# Side-chain swaps in a nanobody against a Maribacter DUF4251 protein

The nanobody covers a patch of strands and loops on a DUF4251 domain-containing protein from Maribacter sp. The patch offers aromatic and small nonpolar side chains, with a lysine and an arginine supplying positive charge. All structures and binding effects described here come from computation, and none has been measured.

Target sequence: MLFKKTLLVYLLMGFVTIGNAQSKAERKKEKAEKALAAYNEFKSLVDSGSYIFKADWVTTAKGRSINIQSGNYHLKVEDGKAEGSLPYFGVSQSAGYGQAAGIAFNADTRDYKVKYNDKKRRATINMNIDAKDEKLQIIMNASAGGSSISVSSSRRNSIRYNGMITKL

Starting nanobody: QVQLQESGGGLVQPGGSLRLSCAASGSISGVYVVGWYRQAPGKQREPVAISYPNDLADYAEPVKGRFTISRDNAQNKVYLQMNSLKPEDTAVYYCWLFNLGLFKESWGQGTQVTVSS

Structure prediction before any mutation:
């Protein structure tokens, strides 16, 4: 009687353990498949050359992070052109131009390049912009889950933005 | 459109202090970034100090530790306390305000600060 009850408990414990292991393996596989599908959709969006980065946060050269969702701040890429409206503020030791509280442009891109890292499911997007009063280099580190851009300027210190890439 | 008016400039000896004041015609709370810029003779206008909506501030390296930006949102005023003044601080100082919601900046008319023996 005791032996049969003890065996039943071990069988139930073993069955539960096996079921949990299979369920964990199945969830991990499903999660990996969803992540790959999201990455492939993201690559298709970037490859289309038609997308918008919507900025939620700005980080100054001194490391101050400010929520900017109150505005309509963005970088739009379409048909070999880039249109940007991004807030700029911060203090600088270089160039010394304190004008234009923002970065605004609507111009053709130069040296536009996309590099994918399929293992890490990320993209690096590079472009150069000749804006009215400055030359800009934009480096975007993007994924399906979030993106950042770094904007380097001929006039002022670099600045970073965090946000999301979506369809136009 | 918010109007800005500076005061408190003048002539001071090296090592002295001045406090600049900027009166705004409307609210400077909420989505406003406020700051001070300066322009020395023959130079371009440059940022000096910036105060963010989250009460953090940044300072240009030449003034760090000597200048302090503050704001009084109840009175719609921005201040710049300038200590240990040097001849290199001689410039016209401009109050600056940026509306994050509207992507719009405003400038004051400027106040002269002269640091000389």

Numbering runs sequentially along each chain and follows no antibody scheme. At the start, the binder's CDR2 lies against target Lys62, Arg64 and Val91, its CDR3 reaches target Tyr73, Pro87 and Ala101, and both loops touch target Phe89. Each step is compared with the parent sequence, the best design up to that point.

## Step 1: isoleucine in place of Leu56

With isoleucine in place of Leu56 in CDR2, the binder ranks worse. Both side chains rest against target Arg64, and the variant even adds contacts elsewhere, including binder Asp58 with target Val91. The contacts do not explain the decline, and Leu56 stays.

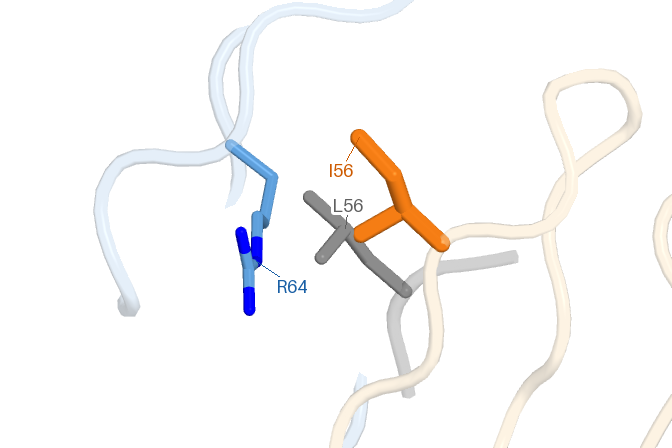
Isoleucine in place of Leu56 beside target Arg64, with the old side chain gray, the new one orange and target residues blue. Each close-up shows one of several predicted models, with close polar atoms joined by dashes; the text counts only contacts that most of the models share.

## Step 2: isoleucine in place of Leu100

Isoleucine in place of Leu100 in CDR3 is predicted to be beneficial. The backbone hydrogen bond to target Tyr73 persists, while the side chain moves from target Phe89 to Ile68. Elsewhere, binder Asp58 gains target Val91, and binder Glu105 loses its hydrogen bond to the backbone of target Ala101. Branching closer to the backbone may suit the nonpolar spot beside Ile68. Ile100 joins the parent sequence.

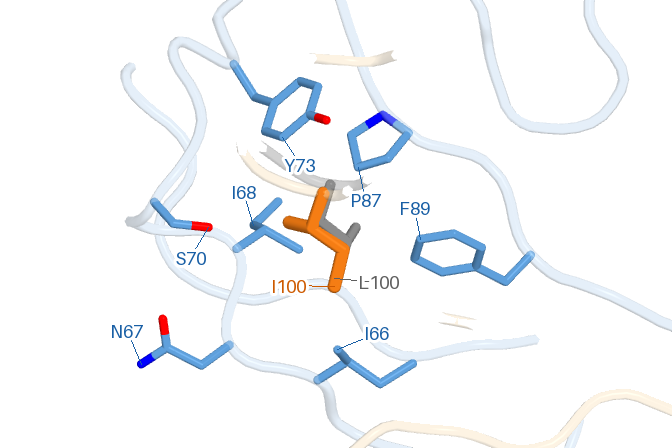
Isoleucine in place of Leu100, with target residues including Ile68, Tyr73 and Phe89.

## Step 3: tyrosine in place of Phe98

Putting tyrosine in place of Phe98 in CDR3 is computed to be unfavorable. The ring still meets target Pro87, Phe89 and Ala101, and its hydroxyl allows a new hydrogen bond to target Tyr73. Binder Trp96 shifts from target Ala101 to Phe89. The bond may not repay the cost of taking a hydroxyl out of water into a largely nonpolar site. Phe98 remains.

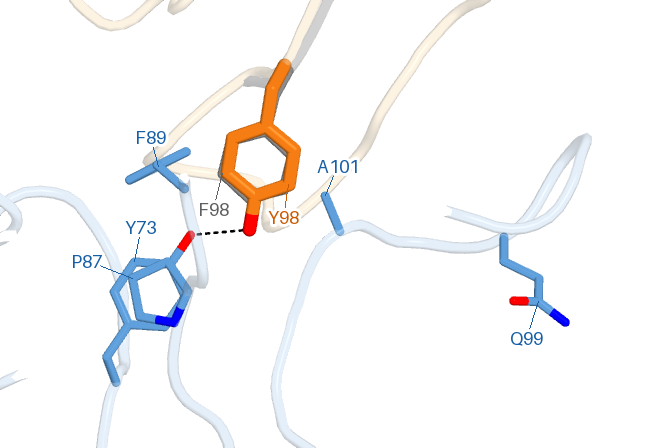
Tyrosine in place of Phe98, among target residues including Tyr73, Pro87, Phe89 and Ala101.

## Step 4: proline in place of Ile100

Proline in place of Ile100 is predicted to bind far worse. Isoleucine lies against target Ile68 and makes a backbone hydrogen bond to Tyr73, whereas proline only grazes them. Binder Val33, Trp96 and Phe103 each lose a contact too. Proline lacks an amide hydrogen and restricts the backbone, which plausibly disturbs the whole loop. The swap is dropped.

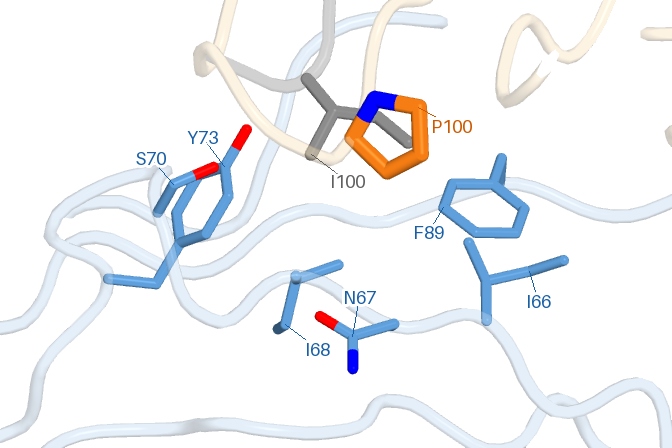
Proline in place of Ile100, near target residues including Ile66, Ile68 and Tyr73.

## Step 5: glycine in place of Tyr59

The design with glycine in place of Tyr59 in CDR2 ranks far worse. Tyrosine makes a backbone hydrogen bond to target Lys62, but the variant cannot be placed reliably on the target. Glycine could in principle make the same bond, so its flexibility may be loosening this stretch of the binder. The parent sequence is unchanged.

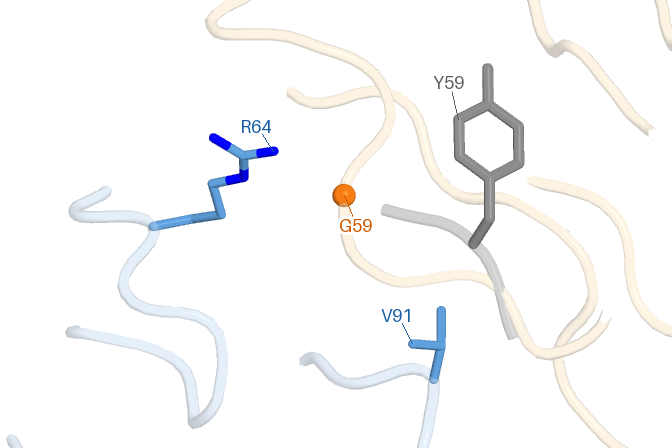
Glycine in place of Tyr59, with the variant overlaid on the earlier pose near target Arg64 and Val91.

## Step 6: leucine in place of Phe103

Leucine in place of Phe103 in CDR3 is predicted to be harmful. The phenyl ring spans target Tyr73, Ser85, Leu86 and Gly102, while leucine reaches only Tyr73. Binder Trp96 and Trp107 also lose target Ala101 and Ala100, respectively. These losses accompany the decline without necessarily causing it. The swap is not kept.

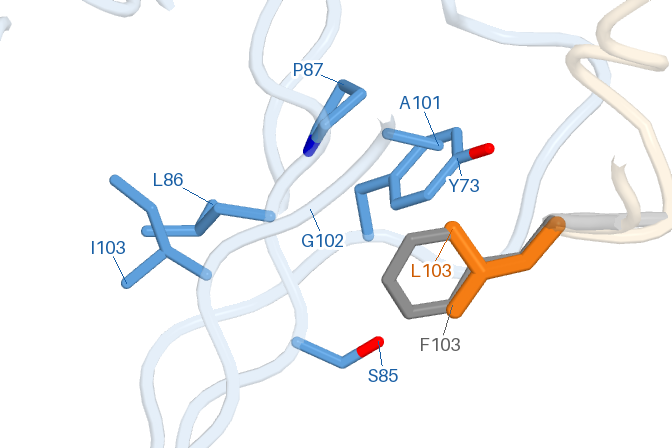
Leucine in place of Phe103, with target residues including Tyr73, Ser85, Leu86 and Gly102.

## Step 7: alanine in place of Phe103

With alanine in place of Phe103, the nanobody is predicted to bind better. Like leucine, alanine retains only target Tyr73. Elsewhere, binder Tyr37 loses target Ala100 and binder Phe98 loses target Pro87. The contacts therefore do not explain the gain, and size gives no simple trend, since leucine ranks below both a larger and a smaller residue. Ala103 is carried forward.

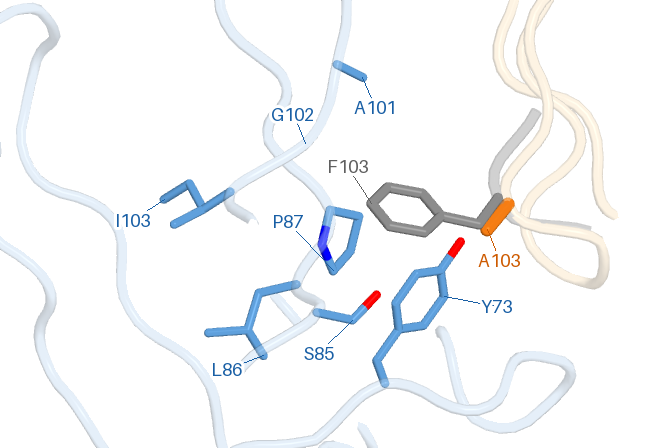
Alanine in place of Phe103, with target residues including Tyr73, Leu86 and Pro87.

## Step 8: methionine in place of Phe98

Methionine in place of Phe98 is computed to be strongly unfavorable. Both residues touch target Phe89. The variant gains some contacts elsewhere, but loses those of binder Asn54 with the backbone of target Ser65 and binder Asp58 with target Val91. Taken with the tyrosine result, this suggests that the site prefers a rigid, wholly nonpolar ring. Phe98 stays.

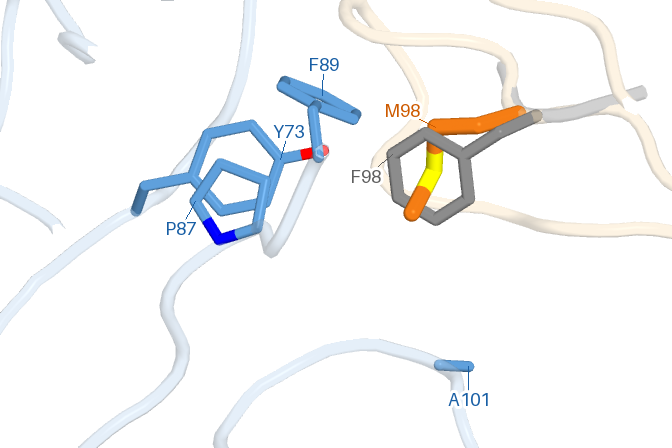
Methionine in place of Phe98, beside target Tyr73, Pro87, Phe89 and Ala101.

## Step 9: serine in place of Tyr52, leucine in place of Ile100

Serine in place of Tyr52 in CDR2, together with leucine in place of Ile100, ranks far worse. No dependable binding arrangement emerges. In the parent sequence, Tyr52 bridges target Arg64, Ile66 and Phe89, a span serine is too small to cover. Since the starting design accommodates Leu100, the missing ring is the likelier cause, although it is not tested alone. Neither swap is kept.

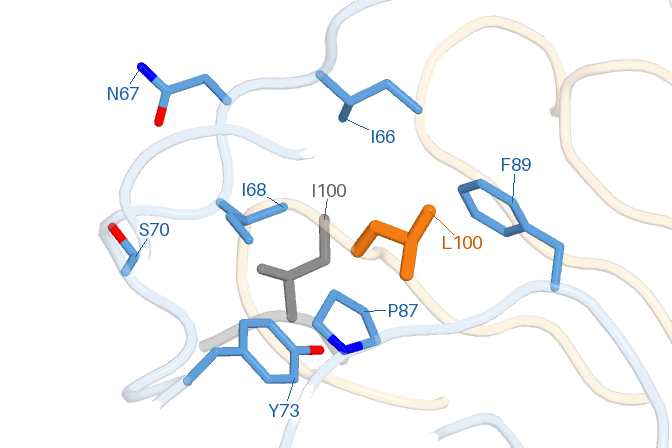
Leucine in place of Ile100, with target residues including Ile68, Tyr73 and Phe89.

## Step 10: glutamate in place of Tyr59, lysine in place of Gly101

Combining glutamate in place of Tyr59 with lysine in place of Gly101 in CDR3 is predicted to be helpful. Glu59 preserves the backbone hydrogen bond to target Lys62, and Lys101 settles against target Ser70, which glycine only brushes. Binder Phe98 and Glu105 gain contacts with target Pro87 and Ala101, respectively, while CDR2 gives up some with target Arg64 and Ser65.

An acid may suit the positive charge nearby, and lysine may add useful contact surface, but their contributions cannot be separated. Both enter the parent sequence.

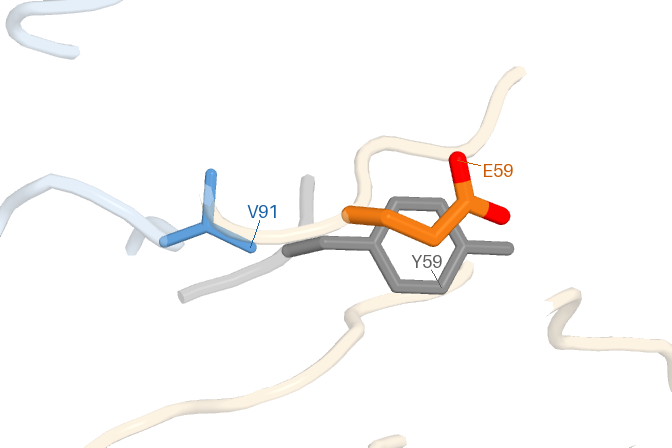
Glutamate in place of Tyr59, shown with target Val91.

## Step 11: tyrosine in place of both Glu59 and Phe98

Tyrosine in place of both Glu59 and Phe98 is predicted to be strongly deleterious. Position 59 keeps its backbone bond to target Lys62, and CDR2 recovers its contacts with target Arg64 and Ser65. Tyr98 again hydrogen-bonds to target Tyr73, but lacks phenylalanine's contact with target Ala101. Tyr98 ranks worse alone in step 3, so it probably contributes, and losing the acid may too. Both swaps are discarded.

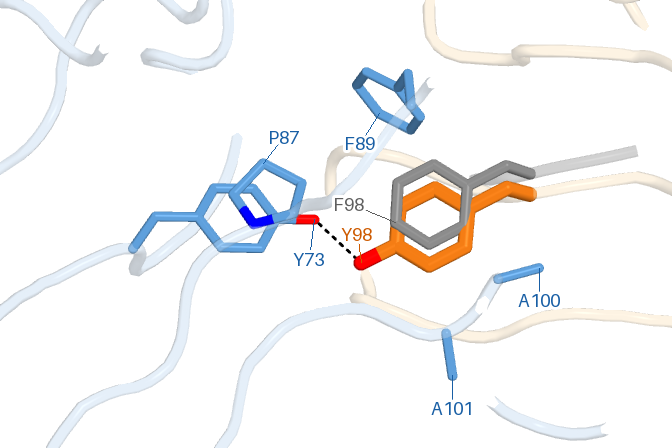
Tyrosine in place of Phe98, with target residues including Tyr73, Pro87 and Phe89.

## Step 12: tryptophan in place of Glu59, threonine in place of Lys101

A binder with tryptophan in place of Glu59 and threonine in place of Lys101 is predicted to bind worse. Trp59 holds the backbone bond to target Lys62, and Thr101 adds a hydrogen bond to the existing contact with target Ser70. CDR2 regains hydrogen bonds to target Arg64 and Ser65, while binder Glu105 loses target Ala101. The extra bonds bring no net gain, and neither swap can be singled out. The parent sequence stands.

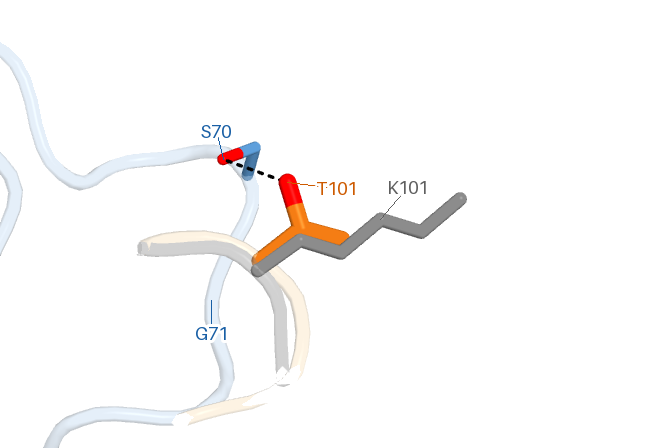
Threonine in place of Lys101, next to target Ser70 and Gly71.

## Step 13: arginine in place of Glu59, proline in place of Asn99

Arginine in place of Glu59, paired with proline in place of Asn99 in CDR3, ranks far worse. The backbone bond to target Lys62 survives, and position 99 only skims target Tyr73 before and after. A few contacts appear elsewhere, so lost contacts are no explanation. Repulsion from target Lys62 and Arg64, strain in CDR3, or both could be responsible. Neither swap is retained.

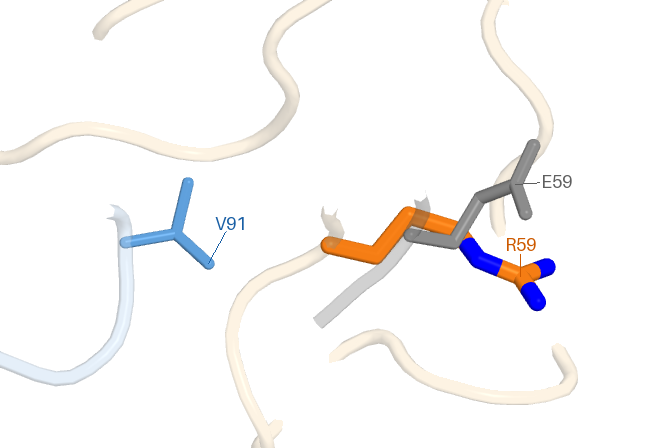
Arginine in place of Glu59, shown with target Val91.

## Step 14: glutamate in place of Ala57, tyrosine in place of Asp58

Introducing glutamate in place of Ala57 and tyrosine in place of Asp58 in CDR2 is computed to be highly unfavorable. In the parent sequence, Ala57 hardly reaches target Arg64, while Asp58 forms a salt bridge with it and lies against target Lys62 and Val91. The variant sits differently on the target, and neither new residue makes a lasting contact. Losing the salt bridge is a plausible cause, though Glu57 may share in it. The pair is dropped.

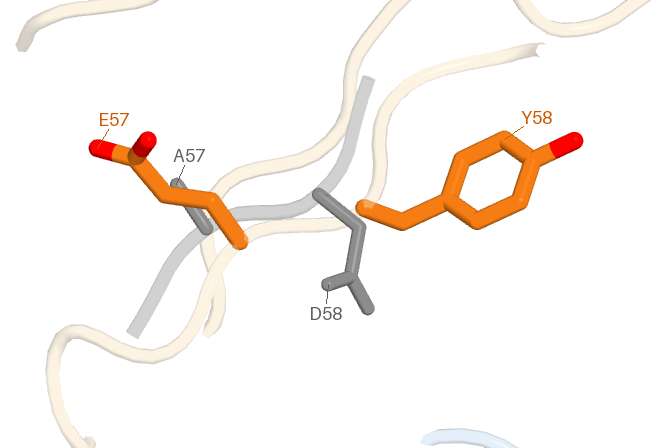
Glutamate in place of Ala57 and tyrosine in place of Asp58, with the old binder overlaid on the new pose and no target residue near enough to draw.

## Step 15: leucine in place of Ile100, glutamine in place of Glu105

Leucine in place of Ile100 with glutamine in place of Glu105 in CDR3 is predicted to be roughly neutral. Leu100 returns from target Ile68 to Phe89 and keeps the backbone bond to Tyr73. Gln105 stays on target Ala101 but trades contact with Ala100 for a hydrogen bond to the backbone of target Gln99. Binder Glu61 loses its salt bridge with target Lys62. The swaps may offset each other, or both may matter little here. The parent sequence is retained.

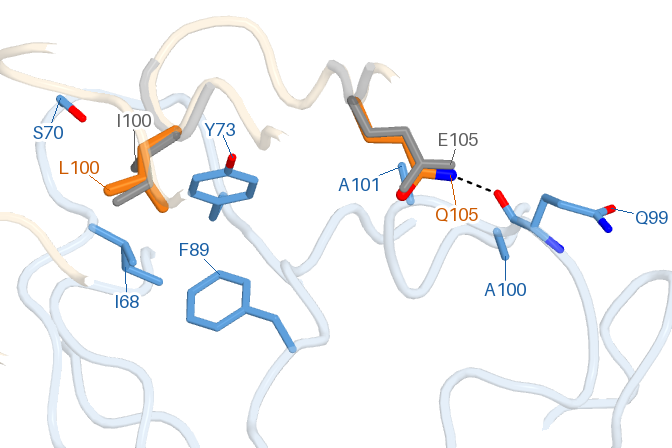
Leucine in place of Ile100 and glutamine in place of Glu105, with target residues including Ile68, Phe89, Gln99 and Ala101.

## The resulting design

The best design comes from step 10 and carries Glu59, Ile100, Lys101 and Ala103. It ranks far better than the starting nanobody, and its interface is predicted with confidence.

Final sequence: QVQLQESGGGLVQPGGSLRLSCAASGSISGVYVVGWYRQAPGKQREPVAISYPNDLADEAEPVKGRFTISRDNAQNKVYLQMNSLKPEDTAVYYCWLFNIKLAKESWGQGTQVTVSS

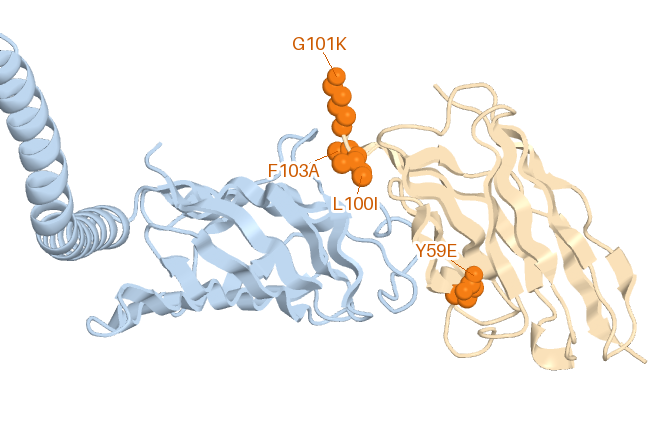
The final complex, with the target pale blue, the binder pale orange and side chains that differ from the start as orange spheres.

## What the predictions favor on this target

The predictions favor nonpolar cover over target Phe89, supplied by binder Val33, Tyr52, Trp96 and Phe98, with binder Pro47 and Ile50 against target Val91. Position 98 does best as phenylalanine, and keeping a ring at 52 appears prudent.

Near target Lys62 and Arg64, the favored design has Leu56 and several acids. Binder Asp58 and Glu61 form the salt bridges, while Glu59 bonds through its backbone. In CDR3, the predictions favor isoleucine at 100 against target Ile68, with its backbone bonded to target Tyr73, and alanine at 103. Binder Lys101 against target Ser70 is supported only in combination with Glu59.

Single swaps argue against isoleucine at 56, glycine at 59, tyrosine or methionine at 98, proline at 100 and leucine at 103. Paired swaps also caution against removing Tyr52 or Asp58, and against arginine at 59 with proline at 99. An added hydrogen bond alone is a poor guide to predicted binding on this surface.